A binder to this site on a LysR family transcriptional regulator from Streptomyces has two kinds of chemistry to satisfy: largely nonpolar helical surfaces, and strands whose backbones offer hydrogen bonds, with charged side chains scattered around both. Every structure and change in binding described here is computed by a model, not measured.

Target: MLDVRRLNMLRTVAARGSITAAAHSLDLTAGAVSQQLAALRNDVGVDLLRPDGRTVTLTEAGRVLVEHADRILAAVREAESAVAAVKGSVGTATTLAALPSTVSRIVAPALTALGAQHPLLTVTCLVTDRAQLRELALGTVDVVLGQRYQHLPEATPQGVEISPLVD

Starting binder: SERKKKIEERKKEAEENLKKFEELLEKIPDDPEKKFKLRMAIDLLLIIISLYPIAKNLDEPEEGLIVYFRRRAKEGLEIYEEFKKKQ

The starting binder lays its second helix against the target and pairs its single strand with the target's strands. Each step mutates the parent sequence, the best design so far. In every contact, the binder's residue is named first.

## Step 1: I54D+I66N+R70W

Binder I54 packs against target I106, P109 and A110, I66 against target R148 and I162, and R70 forms a salt bridge with target D142. The predicted effect is to weaken binding greatly. No reliable complex emerges. A carboxylate facing nonpolar residues is a likely cause, though any of the three mutations could contribute.

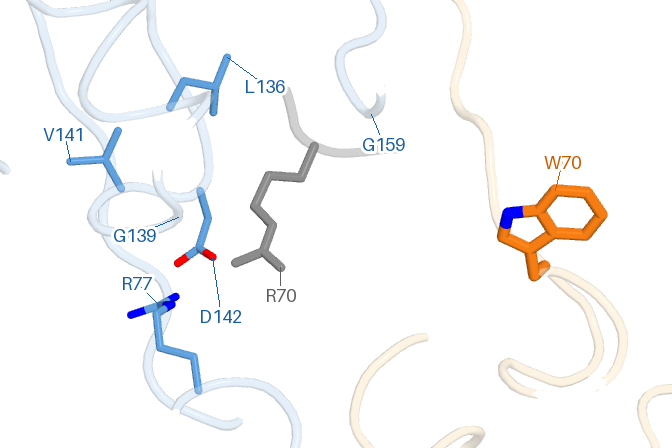
R70W, overlaid on the parent's pose near target R77, L136 and D142, with the old side chain gray, the new orange and the target blue. These views use one predicted model apiece and draw its polar contacts as dashes; the text counts only contacts that most of the models share.

## Step 2: F36A+E63N

F36 rests on target S81, A84 and A85, while E63 only grazes the target. After these mutations, computed affinity is about the same. A36 touches target A82 instead, and N63 stays peripheral, suggesting that the ring is dispensable.

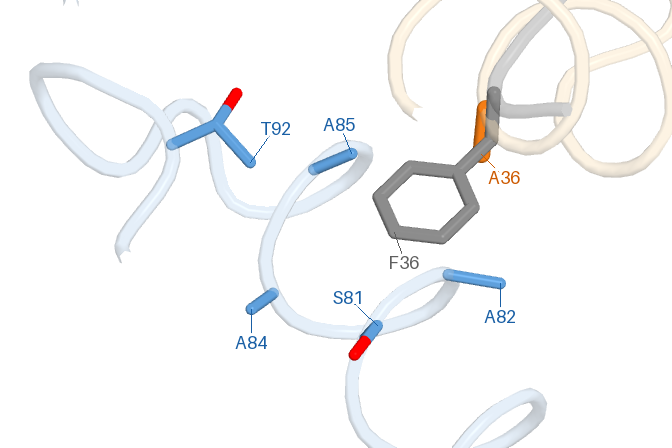
F36A beside target S81, A82, A84 and A85.

## Step 3: E60K+E63Q

Both glutamates occupy a loop, where the backbone of E60 hydrogen-bonds to target R105. With the mutations in place, the binder is expected to bind about equally well. K60 makes no lasting contact and Q63 remains marginal, so neither charge seems essential.

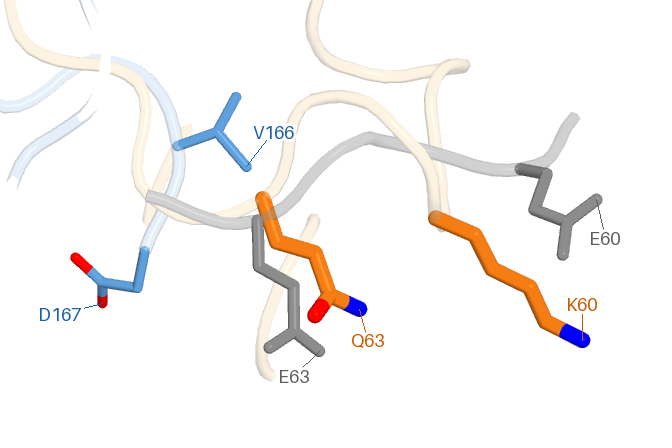
E60K+E63Q, with target V166 and D167.

## Step 4: D43F+I54E

In the second helix, D43 touches target L121, and I54 covers the patch around target I106. The model's verdict is an impaired binder. F43 adds contact with target G91, while E54 keeps the isoleucine's neighbours. They offer no compensating charge, so stripping water from the glutamate is probably costly.

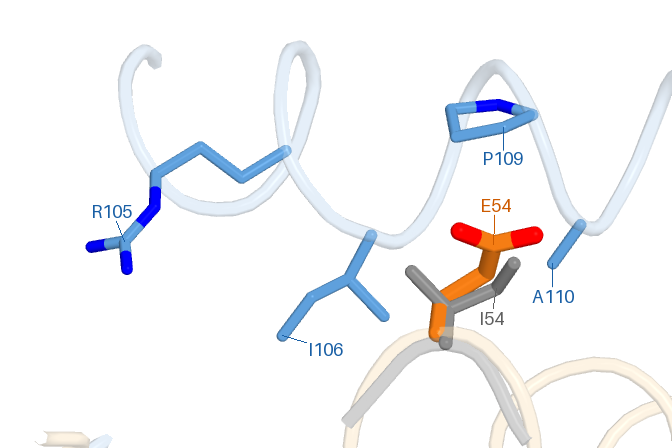
I54E among target R105, I106, P109 and A110.

## Step 5: L46M+L65Q

L46 packs against target H118 and L121, and L65 pairs with and packs against target L165 and V166. The predicted consequence for complex formation is negligible. M46 retains target H118, but Q65 largely lets go. New contacts, including binder L51 against target L145, may compensate.

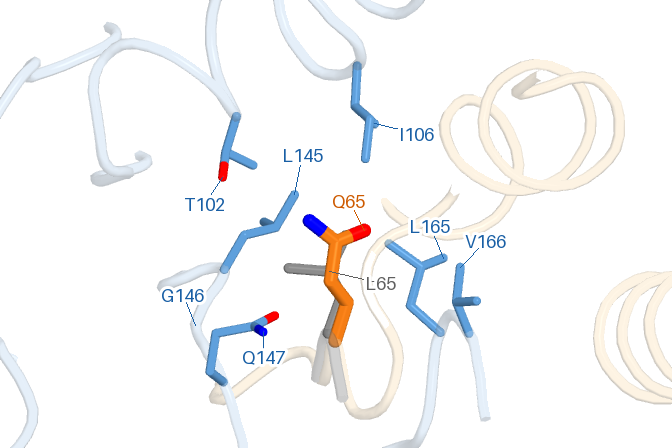
L65Q near target Q147, L165 and V166.

## Step 6: L58G+R70E

Loop residue L58 leans on target I106, and strand residue R70 pairs its charge with target D142. This combination weakens modelled binding. G58 loses its contact, and E70 keeps the backbone bond to target D142 but sets acid beside acid. Lost packing and repulsion could both matter.

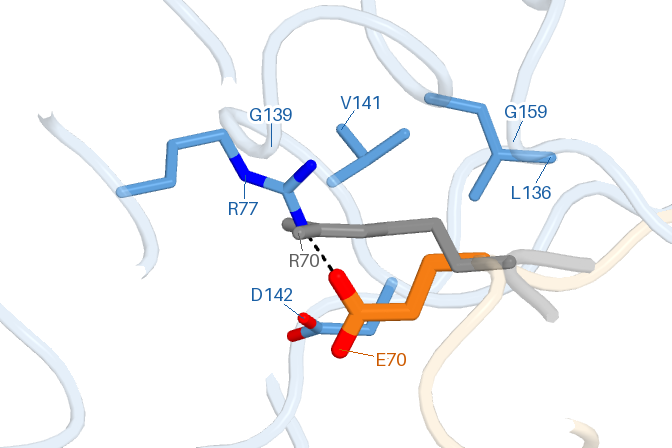
R70E near target R77, L136 and D142.

## Step 7: L46Q+L58E+E60W

The leucines cover target H118, L121 and I106, and E60 bonds through its backbone to target R105. After these mutations, predicted affinity is far lower. The model cannot place the binder with certainty. Making two packing residues polar is a plausible cause, although the tryptophan may share the blame.

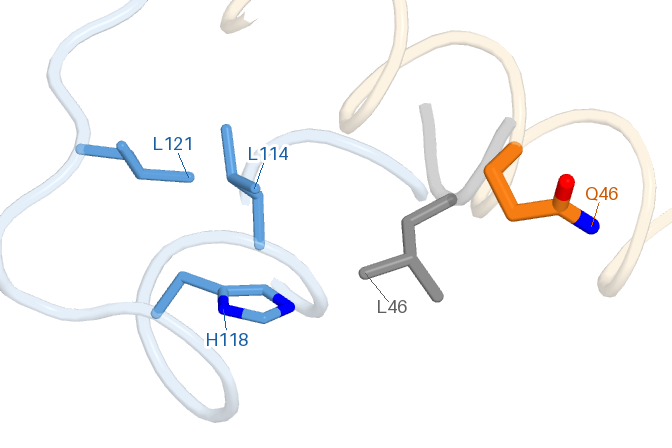
L46Q beside target L114, H118 and L121.

## Step 8: R10E+L51V

From the first helix, R10 forms a salt bridge with target D167; from the second, L51 packs against target L165. So altered, the binder is expected to bind less well. E10 loses the bridge, and V51 contacts target I106 and L145 instead. The charge reversal or the shorter side chain's fit could be responsible.

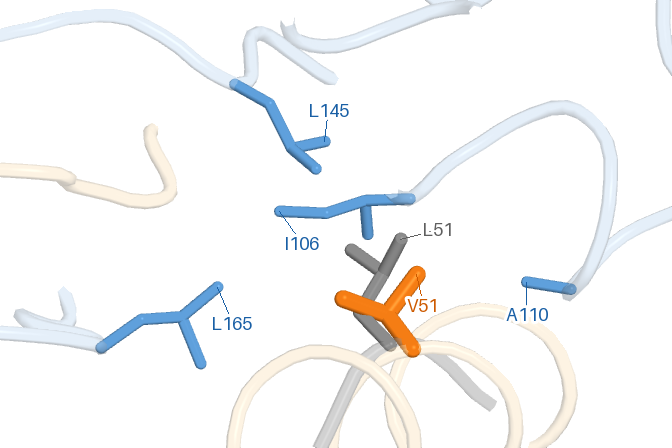
L51V among target I106, A110, L145 and L165.

## Step 9: I7V+P32Y

I7 brushes target L165, and P32 brushes target A85. The computed verdict is an equivalent binder. V7 packs against target P164, L165 and V166, and Y32 hydrogen-bonds to the backbone of target A82. Binder K6 and R10 lose their salt bridges to target D167, perhaps offsetting these gains.

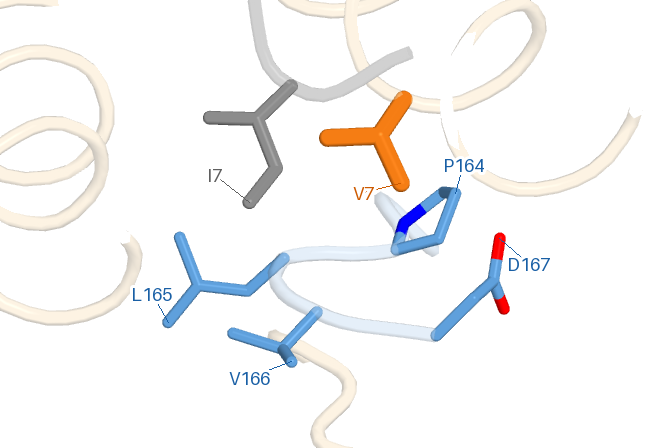
I7V beside target P164, L165, V166 and D167.

## Step 10: R3T+L46H+L51D

R3 scarcely reaches target V166, whereas L46 lies against target H118 and L121, and L51 against target L165. The predicted consequence is a large loss of binding. No dependable pose is found. Aspartate in a hydrocarbon environment is the chief suspect, though it is not tested alone.

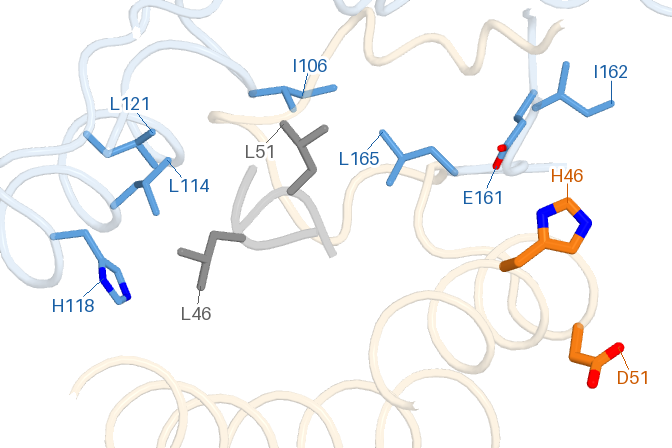
L46H+L51D, overlaid on the parent's pose near target H118, L121 and L165.

## Step 11: F69E+R71H+R72Y

F69 packs along target E161, I162 and S163, R71 pairs with the backbone of target G159, and R72 forms a salt bridge with target D142. Together, the mutations leave modelled binding much as it is. E69 keeps the backbone bond to target E161, H71 hydrogen-bonds to target G159, V160 and E161, and Y72 to target D142. One polar network apparently replaces another.

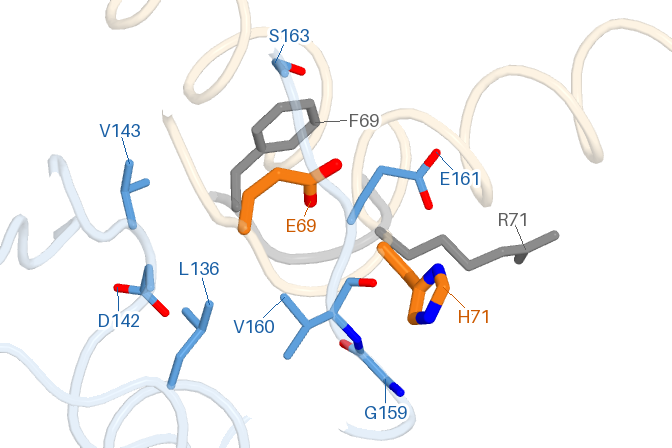
F69E+R71H near target G159, V160 and E161.

## Step 12: E22K+L58E+F69L

E22 has no stable contact, L58 touches target I106, and F69 lies along the target strand at E161. After these mutations, predicted affinity is lower. L69 keeps only its backbone bond, and E58 gains a salt bridge with target R105 while still touching I106. Since position 69 has already tolerated glutamate, suspicion falls on placing charge against target I106.

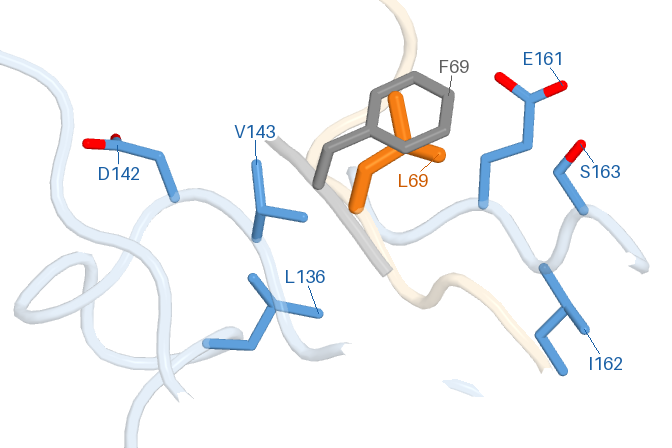
F69L near target E161, I162 and S163.

## Step 13: E33L+A73I

E33 sits close to the like charge of target E78, and A73, in the third helix, grazes target E161. With both mutations in place, the binder is expected to bind better, and it becomes the parent sequence. L33 lightly touches target E78 and A82, while the backbones of I73 and binder R72 hydrogen-bond to target E161. Relieved repulsion and the added bonds may both help.

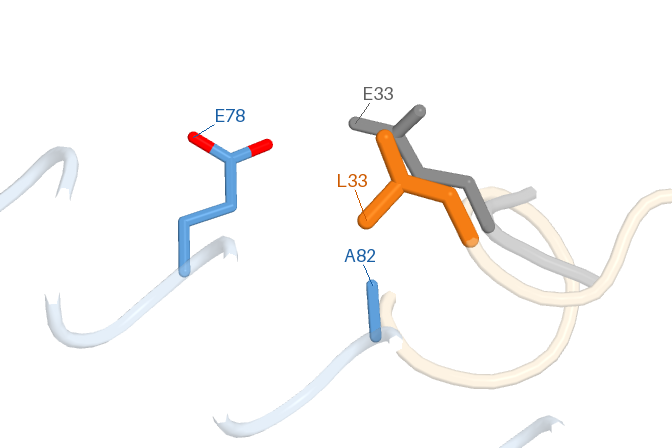
E33L beside target E78 and A82.

## Step 14: L33Y+G64A

L33 skims target E78 and A82, and G64 makes backbone bonds with target R148, V166 and D167. The model's verdict is a comparable binder. Y33 stays peripheral, and A64 trades those bonds for packing against target D167. The contacts do not explain why this costs so little.

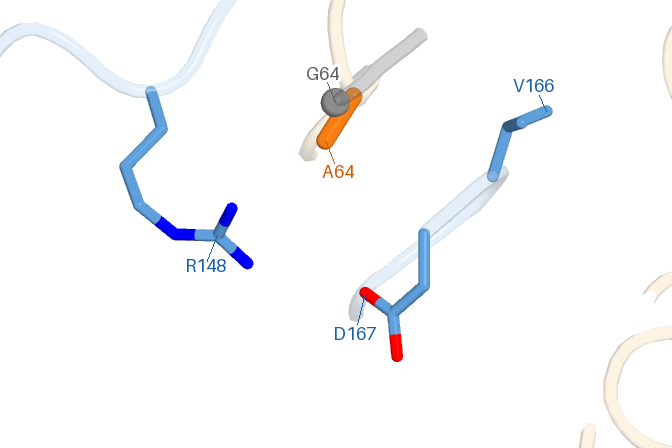
G64A near target R148, V166 and D167.

## Step 15: F36Y+I66A+R71E

F36 rests on target S81 and A85, I66 on target R148 and I162, and R71 on target G159 and E161. The predicted consequence is a gain in binding, and this variant becomes the parent sequence. Y36 extends to target V90, while A66 and E71 preserve their backbone bonds. Binder Y68 now packs against target G146, and the backbone of binder E63 bonds to target Q147. The small alanine may let the strand settle closer, but no single mutation can be credited.

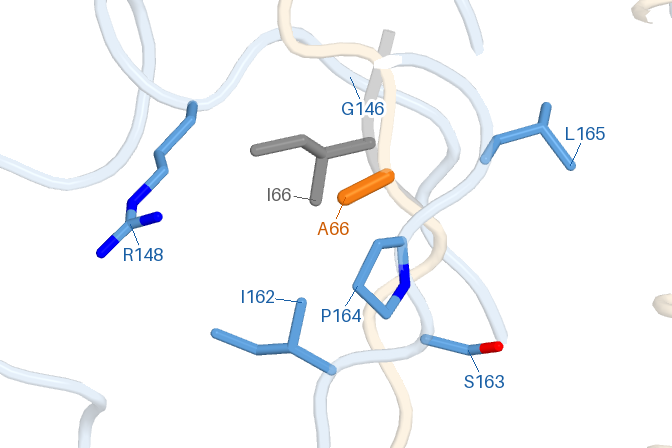
I66A near target G146, R148 and I162.

## Step 16: I54E+Y68W

I54 covers target I106, P109 and A110, and Y68 nestles among target L133, V144, G146, V160 and I162. These mutations sharply weaken computed binding. No convincing complex remains. Glutamate again faces a nonpolar patch, and tryptophan may overfill the tyrosine's space.

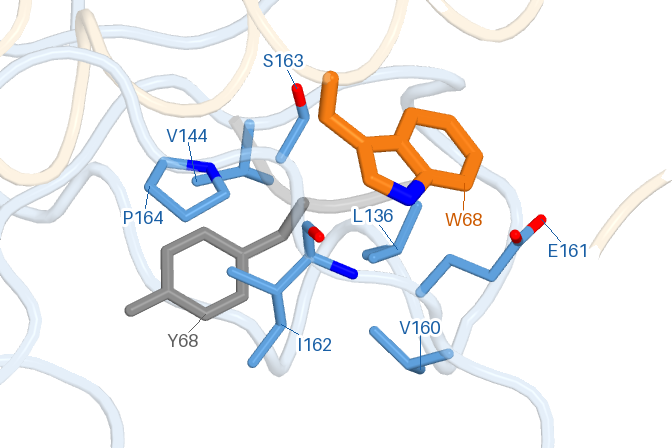
Y68W, overlaid on the parent's pose near target V144, V160 and I162.

## Step 17: R3M+Y52L

R3 grazes target V166, while Y52 hydrogen-bonds to target S163 and P164 and packs against target L165. After these mutations, predicted affinity is essentially unchanged. M3 packs against target V166, and L52 keeps only the L165 contact, suggesting that the tyrosine's hydroxyl is expendable.

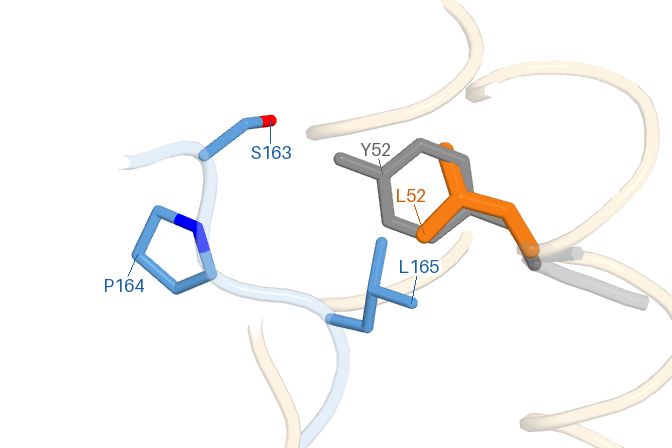
Y52L beside target S163, P164 and L165.

## What the predictions favor

The best design comes from step 15. It carries E33L+F36Y+I66A+R71E+A73I and is predicted to bind far better than the starting binder.

Final binder: SERKKKIEERKKEAEENLKKFEELLEKIPDDPLKKYKLRMAIDLLLIIISLYPIAKNLDEPEEGLAVYFRERIKEGLEIYEEFKKKQ

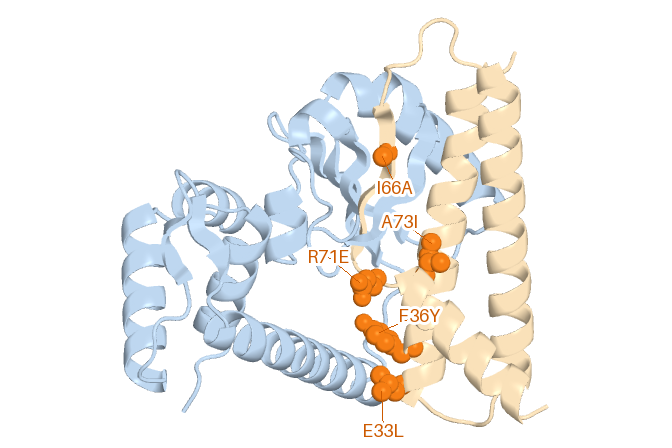
The final complex, with the target pale blue, the binder pale orange and mutated side chains as orange spheres.

Because mutations always come in groups, preferences at individual positions are inferences. The predictions favor a nonpolar face on the binder: leucine or methionine at 46 against target H118, leucine at 51 against target L165, isoleucine at 54 over target I106, P109 and A110, and leucine at 58 against target I106. Every variant with an acid at 51, 54 or 58 fares worse, as do those with glutamine or histidine at 46.

The other anchor is the backbone pairing of binder residues 64 to 71 with the target's strands. Here the predictions favor keeping Y68 in its largely nonpolar recess and R70, rather than an acid, near target D142, while alanine suffices at 66. At the margins, they favor an uncharged residue at 33 beside target E78 and backbone hydrogen bonds from the third helix to target E161. Binder positions 36, 63, 69 and 71 accept varied side chains.